Side-chain preferences of a nanobody against a DUF86 protein

The target was a DUF86 domain-containing protein from the Rhizobium/Agrobacterium group. Its site was mostly helical, with some loop residues, and mixed exposed hydrophobic side chains with charged ones.

Target sequence: MSFDRGRLLDHIEQMEEAAENAIAFVSNSEKIDVIRDIKTQMAVSMALVILGESVAKVLRLNPHIGDDHPEIPWMKIKAMRNLVAHDYFELEFEVVWKTVREDLPQLLAQLRALRHIHAQGE

Starting nanobody (VHH): EVQLVESGGGLVQPGGSLRLSCAASGFYFSGISMSWVRQAPGKGLEWIGRIFTNGNTNYNPSLKSLVTISRDNSKNTLYLQMNSLRAEDTATYYCATVIYLLLSGDATEYWGQGTTVTVSS

Backbone model:
């Protein structure tokens, strides 16, 4: 495994962990309870920031990965991070909650498949 | 289930004022921005303005001097205050919101049934 592939795999794993954490933080809770809990809001927000930062690192290491894996919404993940990090006080947490519940599970499956593809080059 | 129910419409004389209400249920009202939209008879939809979760507002520039949007999060209620009403303000007024998923971009629109305002002598 090349040095760049090892760093790429690390950042993909960071994306997976961040997505898993965001999903876990809202799991088994009523939507209203999650939305009103400031600690949960901050935890989910930080997980989404980490997810977007890891995307930026992946894109720097492999600028063509977006063309090779168009099923993963690389630019929208970065845009989501920017929204959460820079516009936090205008953040519509109803949208964030639905995104975590309805978008992230598919993304997590796609990231796991991506990591397996790149790990097979050992 | 998400429900938006407008009220407060009716007949008003030119130059008059009217406050419309939109009662919201089935979602966390405080956690989403809300909009007012109107449709004059035989015309298309005209966006009036939007109120964000922090209370900031953004208005259609052509209507900005005539309208004020506010919200009461304790009552799950959105308001539209209209002043100096004219015959051309005759329309059905809707409250609405759109929820976009940030990664897929899938969108769901929620609209009320509307309340009719008629401005005439």

Numbering runs sequentially along each chain, without an antibody scheme. All structures here, and all gains, losses and ties, were computed rather than measured.

In the starting model, the binder's CDR3 lay against target side chains from Lys76 to Asp103, while CDR1 reached target Ile35, Arg36, Glu92 and Glu94. Each design was made from and compared with the best so far, the incumbent.

1. L103Y ranked far worse than the start. The binder's CDR3 Leu103 had packed against target Lys76, Ile77, Met80 and Asp103, with a backbone hydrogen bond to that aspartate. With tyrosine, the nanobody could not be placed reliably. A large, rigid ring with a polar tip may have fitted poorly where an aliphatic chain had sat.

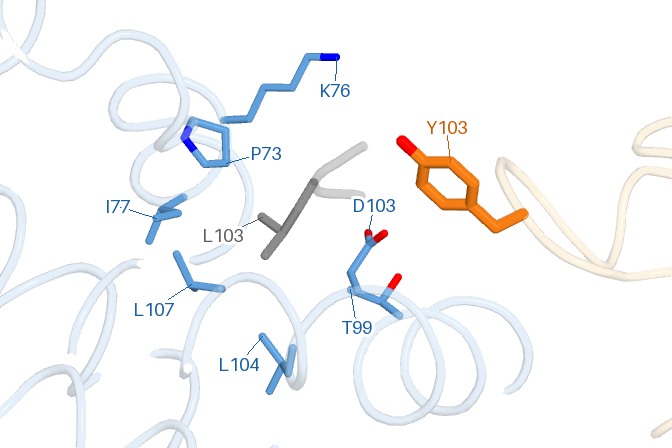
L103Y overlaid on the earlier pose, with the old side chain gray, the new one orange and target residues, including Lys76, Ile77 and Asp103, blue. The close-ups each come from a single predicted structure, whose polar contacts are dashed; the text follows the consensus of the predictions, so the two can differ.

2. Y28P/I99V/L103G was computed to be highly unfavorable. In the binder, CDR1 Tyr28 had rested on target Ile35 and Arg36, and CDR3 Ile99 on target Val95 and Lys98. All three mutations shrank side chains that touched the target, and no dependable pose remained. Lost packing was a plausible cause, though the blame could not be divided.

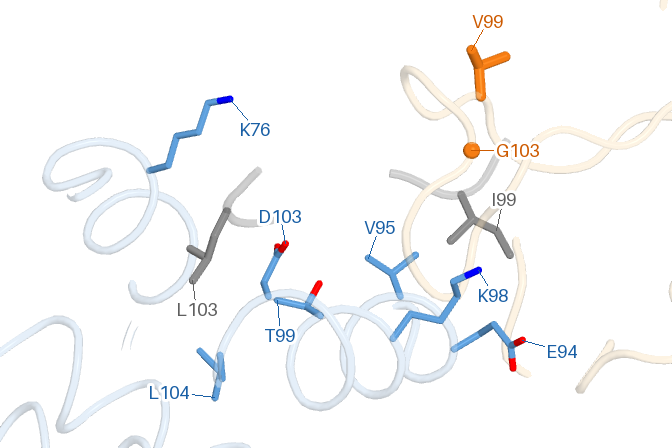
L103G and I99V overlaid on the earlier pose, near target Lys76, Val95, Lys98 and Asp103.

3. Y28I/T53L/L103E was predicted to diminish binding sharply, and its placement was uncertain. Binder Thr53, in CDR2, had only grazed target residues Phe89 to Glu92. Replacing binder Leu103 with a carboxylate near target Met80 and Asp103 looked costly, but the other mutations could also have contributed.

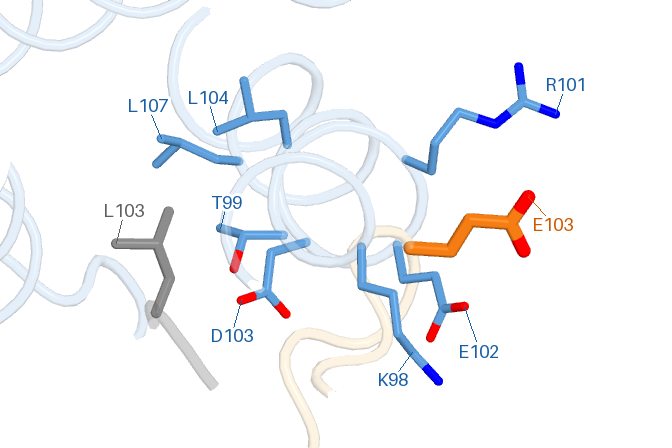
L103E overlaid on the earlier pose, near target Thr99, Glu102 and Asp103.

4. L102E was expected to be a much weaker binder. The binder's CDR3 Leu102 had nestled among target Met80, Leu83, Val95 and Thr99, its backbone hydrogen-bonded to the threonine. Glutamate gave no credible complex, probably because this largely nonpolar patch could not repay the cost of stripping water from a charge.

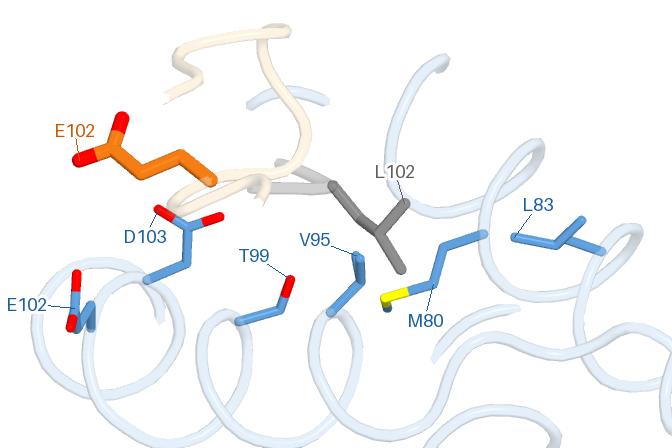
L102E overlaid on the earlier pose, near target Met80, Leu83, Val95 and Thr99.

5. L103Q also ranked far worse, leaving no trustworthy pose. Glutamine is uncharged and close to leucine in size, so the result suggested that polarity alone could spoil the contact with target Ile77 and Met80.

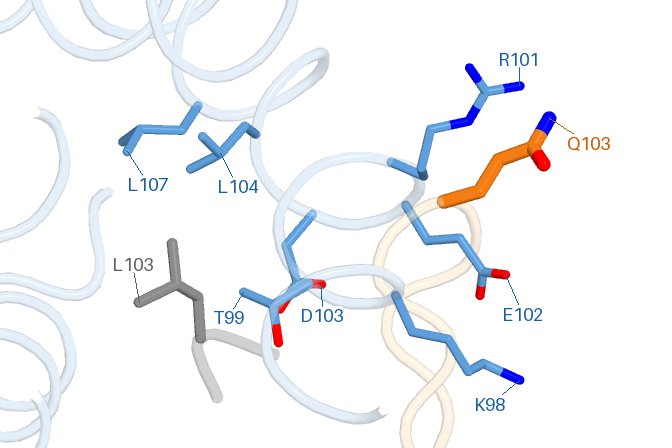
L103Q overlaid on the earlier pose, near target Thr99, Asp103 and Leu104.

6. T53V ranked better and became the incumbent. Where the binder's threonine had made glancing contact, valine packed against target Glu90 and Glu92. Exchanging a hydroxyl for a methyl kept the branched shape and may have suited the carbon portions of those glutamates. Elsewhere, binder Leu101 gained contact with target Glu102.

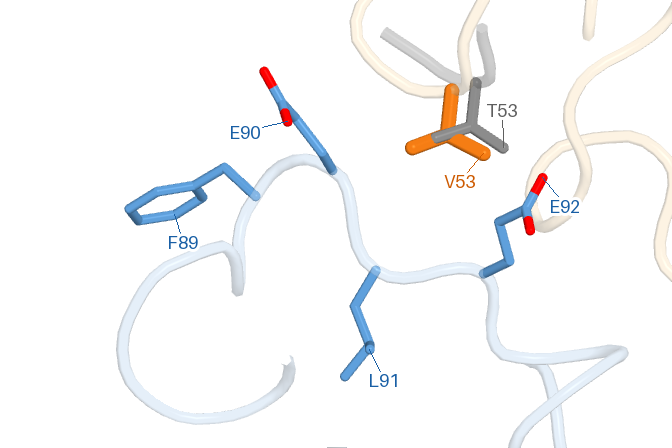
T53V beside target Phe89, Glu90, Leu91 and Glu92.

7. L101E was predicted to destabilize the complex severely. The binder's CDR3 Leu101 had lain against target Lys98, Glu102 and Asp103. Glutamate might have paired with the lysine, but repulsion from the two acids plausibly outweighed that. The model was too uncertain to assign new contacts.

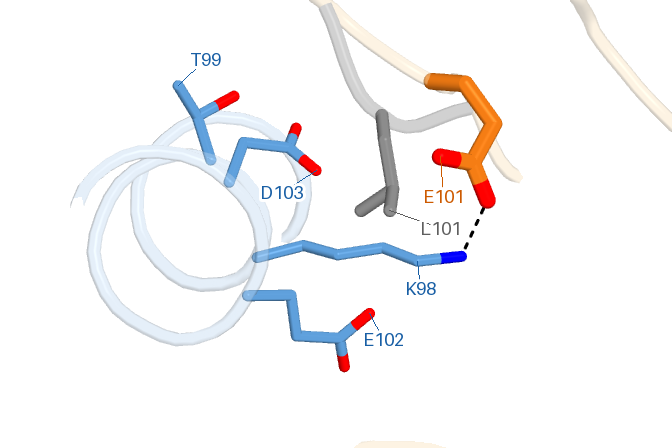
L101E beside target Lys98, Thr99, Glu102 and Asp103.

8. Y28W ranked about the same, so tyrosine stayed. In the incumbent, binder Tyr28 touched target Ile35, Arg36, Phe93 and Glu94, and hydrogen-bonded to Gln41. Tryptophan gave up that bond and the Arg36 contact but added packing against target Lys31, Val34 and Gln41, keeping a backbone bond to Glu94. Binder Val53 also lost contact with target Glu90. The gains and losses apparently balanced.

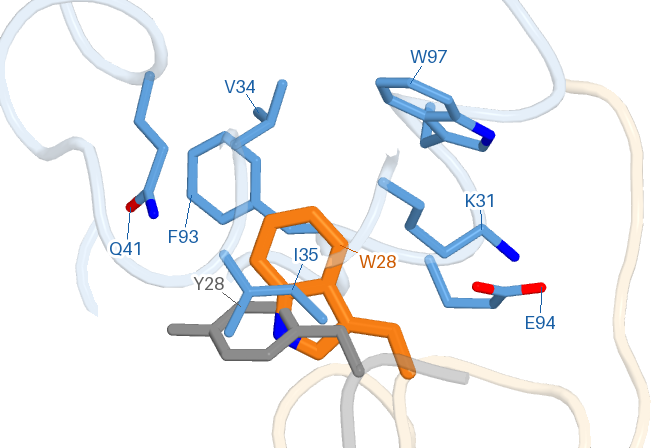
Y28W beside target Lys31, Val34, Ile35, Gln41 and Phe93.

9. S104N was computed to be strongly unfavorable. The binder's CDR3 Ser104 had hydrogen-bonded to target Asp103 through both backbone and side chain, and asparagine yielded no reliable arrangement. An amide can donate hydrogen bonds too, so the shorter reach and geometry of the hydroxyl probably mattered.

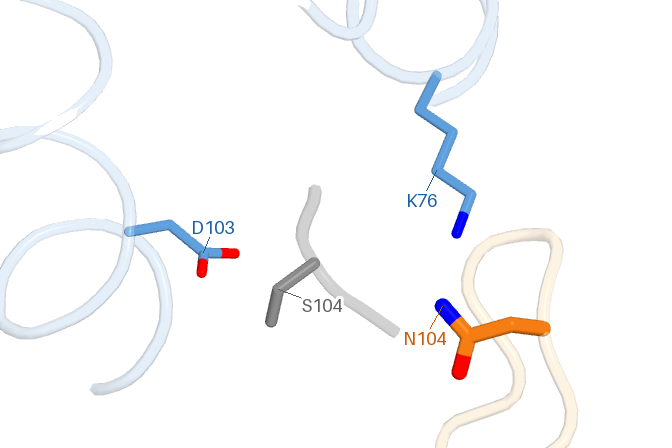
S104N overlaid on the earlier pose, near target Lys76 and Asp103.

10. L101A/T108D/E109G was predicted to boost binding, and all three CDR3 mutations were carried forward. Binder Ala101 touched only target Lys98, while binder Asp108 formed a salt bridge to that lysine where threonine had made no lasting contact. Binder position 109 had no steady partner before or after. Packing against target Glu90 passed from binder Val53 to Asn54, and binder Asp106 came near the like-charged target Glu102. The salt bridge was an appealing explanation, but no design isolated it.

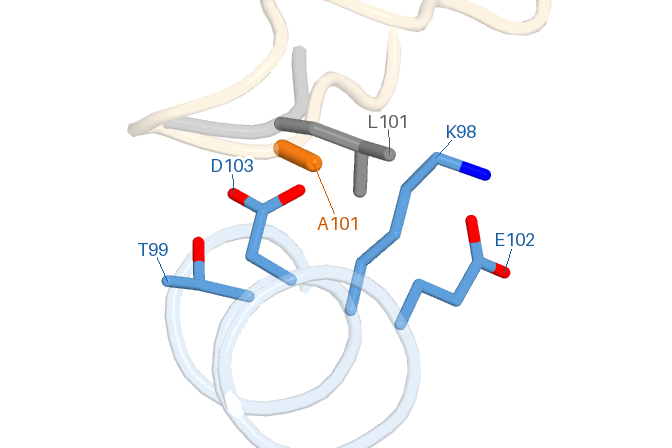
L101A beside target Lys98, Thr99, Glu102 and Asp103.

11. Y100D ranked far worse than the new incumbent. The binder's CDR3 Tyr100 had packed against target Val95, whereas aspartate only brushed Val95 and Lys98. Losing aromatic cover over the valine probably hurt, even though binder Asp106 no longer sat close to target Glu102.

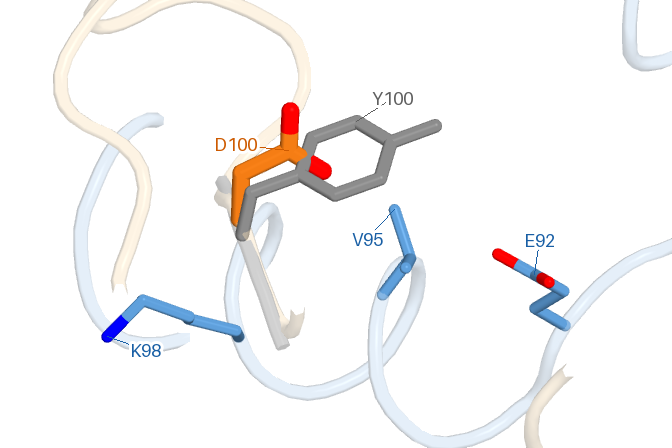
Y100D beside target Glu92, Val95 and Lys98.

12. R50G/A101I/L103V was expected to be a far weaker binder and had no convincing pose. The binder lost CDR2 Arg50, which had formed a salt bridge with target Glu92, gained bulk beside target Lys98, and had less reach toward target Ile77 and Met80. Any of these could have contributed.

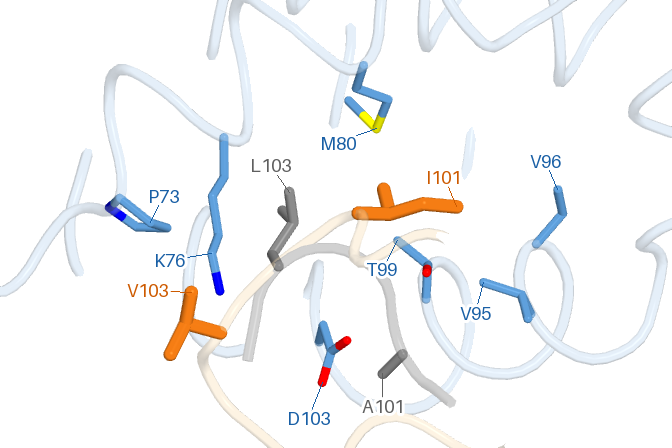
L103V and A101I with target Lys76, Met80, Val95, Thr99 and Asp103.

13. F27K/A101K was predicted to diminish binding greatly. The binder's CDR1 Phe27 had only skimmed target Glu94, and its Ala101 had touched target Lys98. With no secure placement to inspect, both repulsion from Lys98 and a disturbed CDR1 shape remained possible causes.

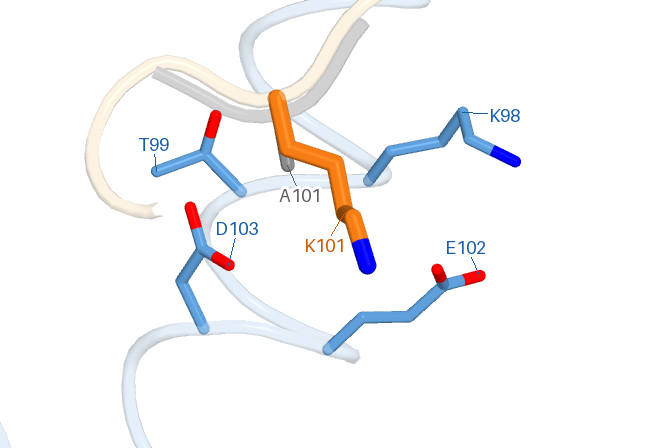
A101K beside target Lys98, Thr99, Glu102 and Asp103.

14. L103I was computed to be roughly neutral, and leucine was retained. Isoleucine kept the contacts with target Ile77, Met80 and Asp103, including the backbone bond, and traded target Lys76 for Pro73 and Thr99. Binder Leu102 lost a backbone bond to target Asp103, while binder Asp106 moved clear of target Glu102. The patch seemed to accept different branching when size and hydrophobicity were preserved.

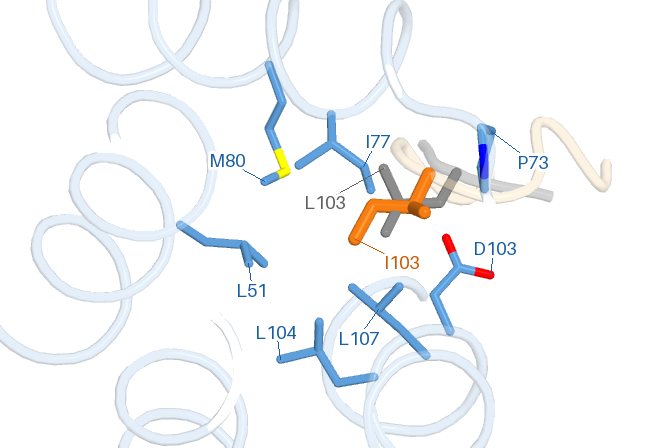
L103I beside target Pro73, Ile77, Met80 and Asp103.

15. Y28W/G31D ranked much worse. The binder's CDR1 Gly31 had made backbone-to-backbone hydrogen bonds with target Phe93 and Glu94, but aspartate lost both and merely grazed target Glu92. Binder Trp28 packed against target Lys31, Ile32, Ile35 and Glu94 without tyrosine's backbone bond. Binder Ile32 and Val53 also let go of target Glu92, and binder Asn54 lost its hydrogen bond to target Glu90. Since Y28W alone had been neutral in an earlier background, suspicion fell on adding an acidic side chain beside this acidic stretch.

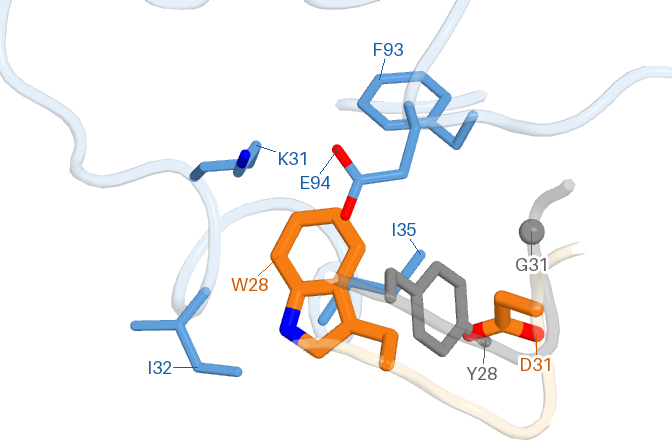
Y28W and G31D with target Lys31, Ile32, Ile35, Phe93 and Glu94.

16. G31A/S104M was predicted to destabilize the complex substantially. Binder Ala31 packed against target Phe93 and kept that backbone bond, but lost the one to Glu94. Binder Met104 spread over target Pro73, Asp103, Gln106 and Leu107, giving up serine's side-chain bond. Among other shifts, binder Gly105 gained a backbone bond to target Asp103 and binder Tyr28 left target Phe93. The added contacts apparently could not replace those lost, although neither mutation was tested alone.

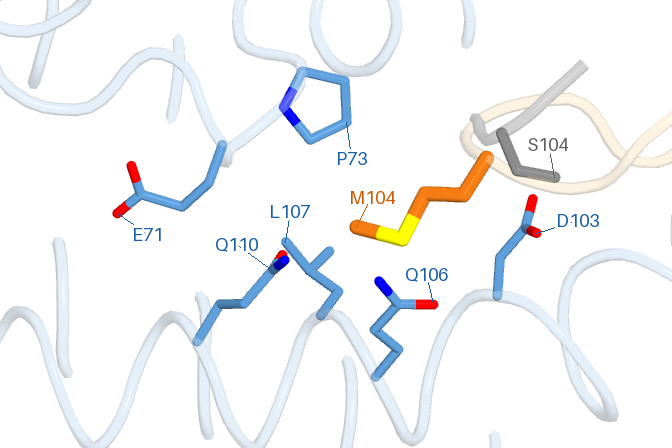
S104M beside target Pro73, Asp103, Gln106 and Leu107.

17. A101K/L102N was computed to be very unfavorable, with no well-defined complex. It placed a positive charge near target Lys98 and a polar amide where binder Leu102 had covered target Met80, Leu83 and Val95. The result echoed L102E, but the lysine could have shared the blame.

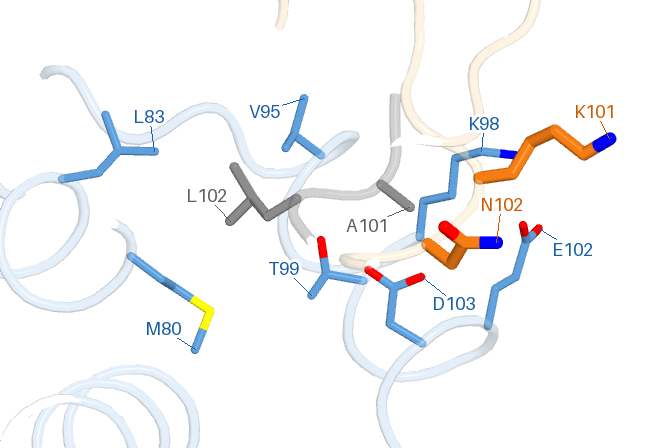
L102N and A101K overlaid on the earlier pose, near target Met80, Leu83, Val95 and Lys98.

18. S33T/G109E ranked better and replaced the incumbent. The binder's CDR1 Thr33 kept serine's backbone and side-chain hydrogen bonds to target Glu92, and the restored binder Glu109 had no steady target partner. Binder Tyr28 regained target Arg36, and binder Leu103 added a backbone bond to target Lys76. Binder Asp106 drew away from target Glu102, while binder Arg50 lost its salt bridge. Contacts at the mutated positions did not explain the gain.

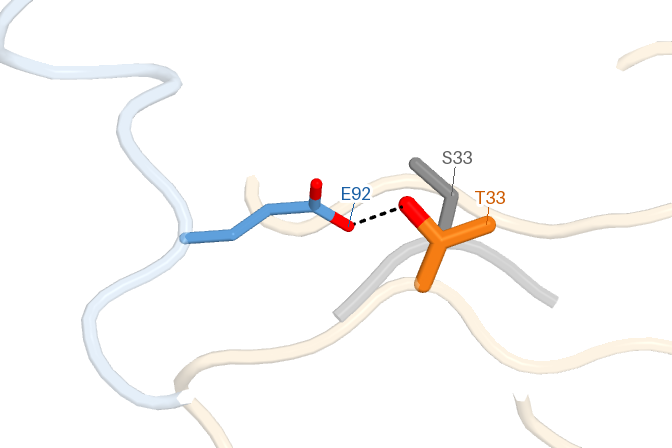
S33T beside target Glu92.

Design 18 was the best overall. It carried S33T/T53V/L101A/T108D relative to the start, ranked far better than that design, and had a confidently predicted interface.

Final sequence: EVQLVESGGGLVQPGGSLRLSCAASGFYFSGITMSWVRQAPGKGLEWIGRIFVNGNTNYNPSLKSLVTISRDNSKNTLYLQMNSLRAEDTATYYCATVIYALLSGDADEYWGQGTTVTVSS

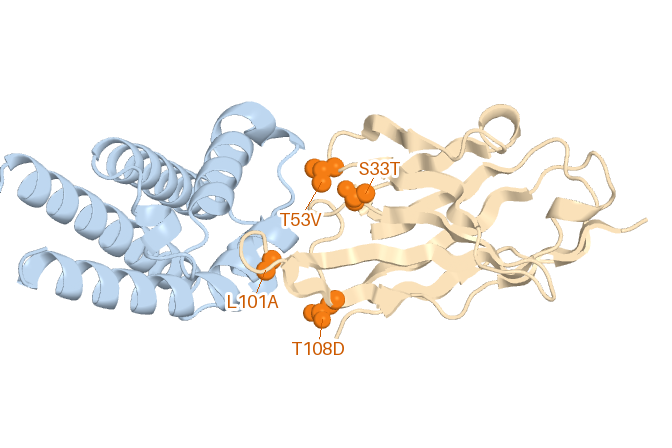
The whole final complex, with the target pale blue, the binder pale orange and side chains that differ from the start as orange spheres.

Against this target, the predictions favored aliphatic side chains on the patch around target Met80: leucine at binder position 102, and leucine or isoleucine at 103. Next to them, they favored binder Tyr100 over target Val95 and the small hydroxyl of binder Ser104 on target Asp103. Binder Ala101 and Asp108 appeared to suit target Lys98, though they were only introduced together.

Along target Glu90 to Glu94, the preferred binder had Gly31 for close backbone pairing, a hydroxyl at 33 and a small hydrophobe, valine, at 53. Either tyrosine or tryptophan served at binder position 28, against target Ile35.

The predictions disfavored acids at binder positions 100 to 102, glutamine or tyrosine at 103, and asparagine at 104. Lysine at 101, methionine at 104 and replacements for Gly31 also looked best avoided, though that evidence came only from combined mutations.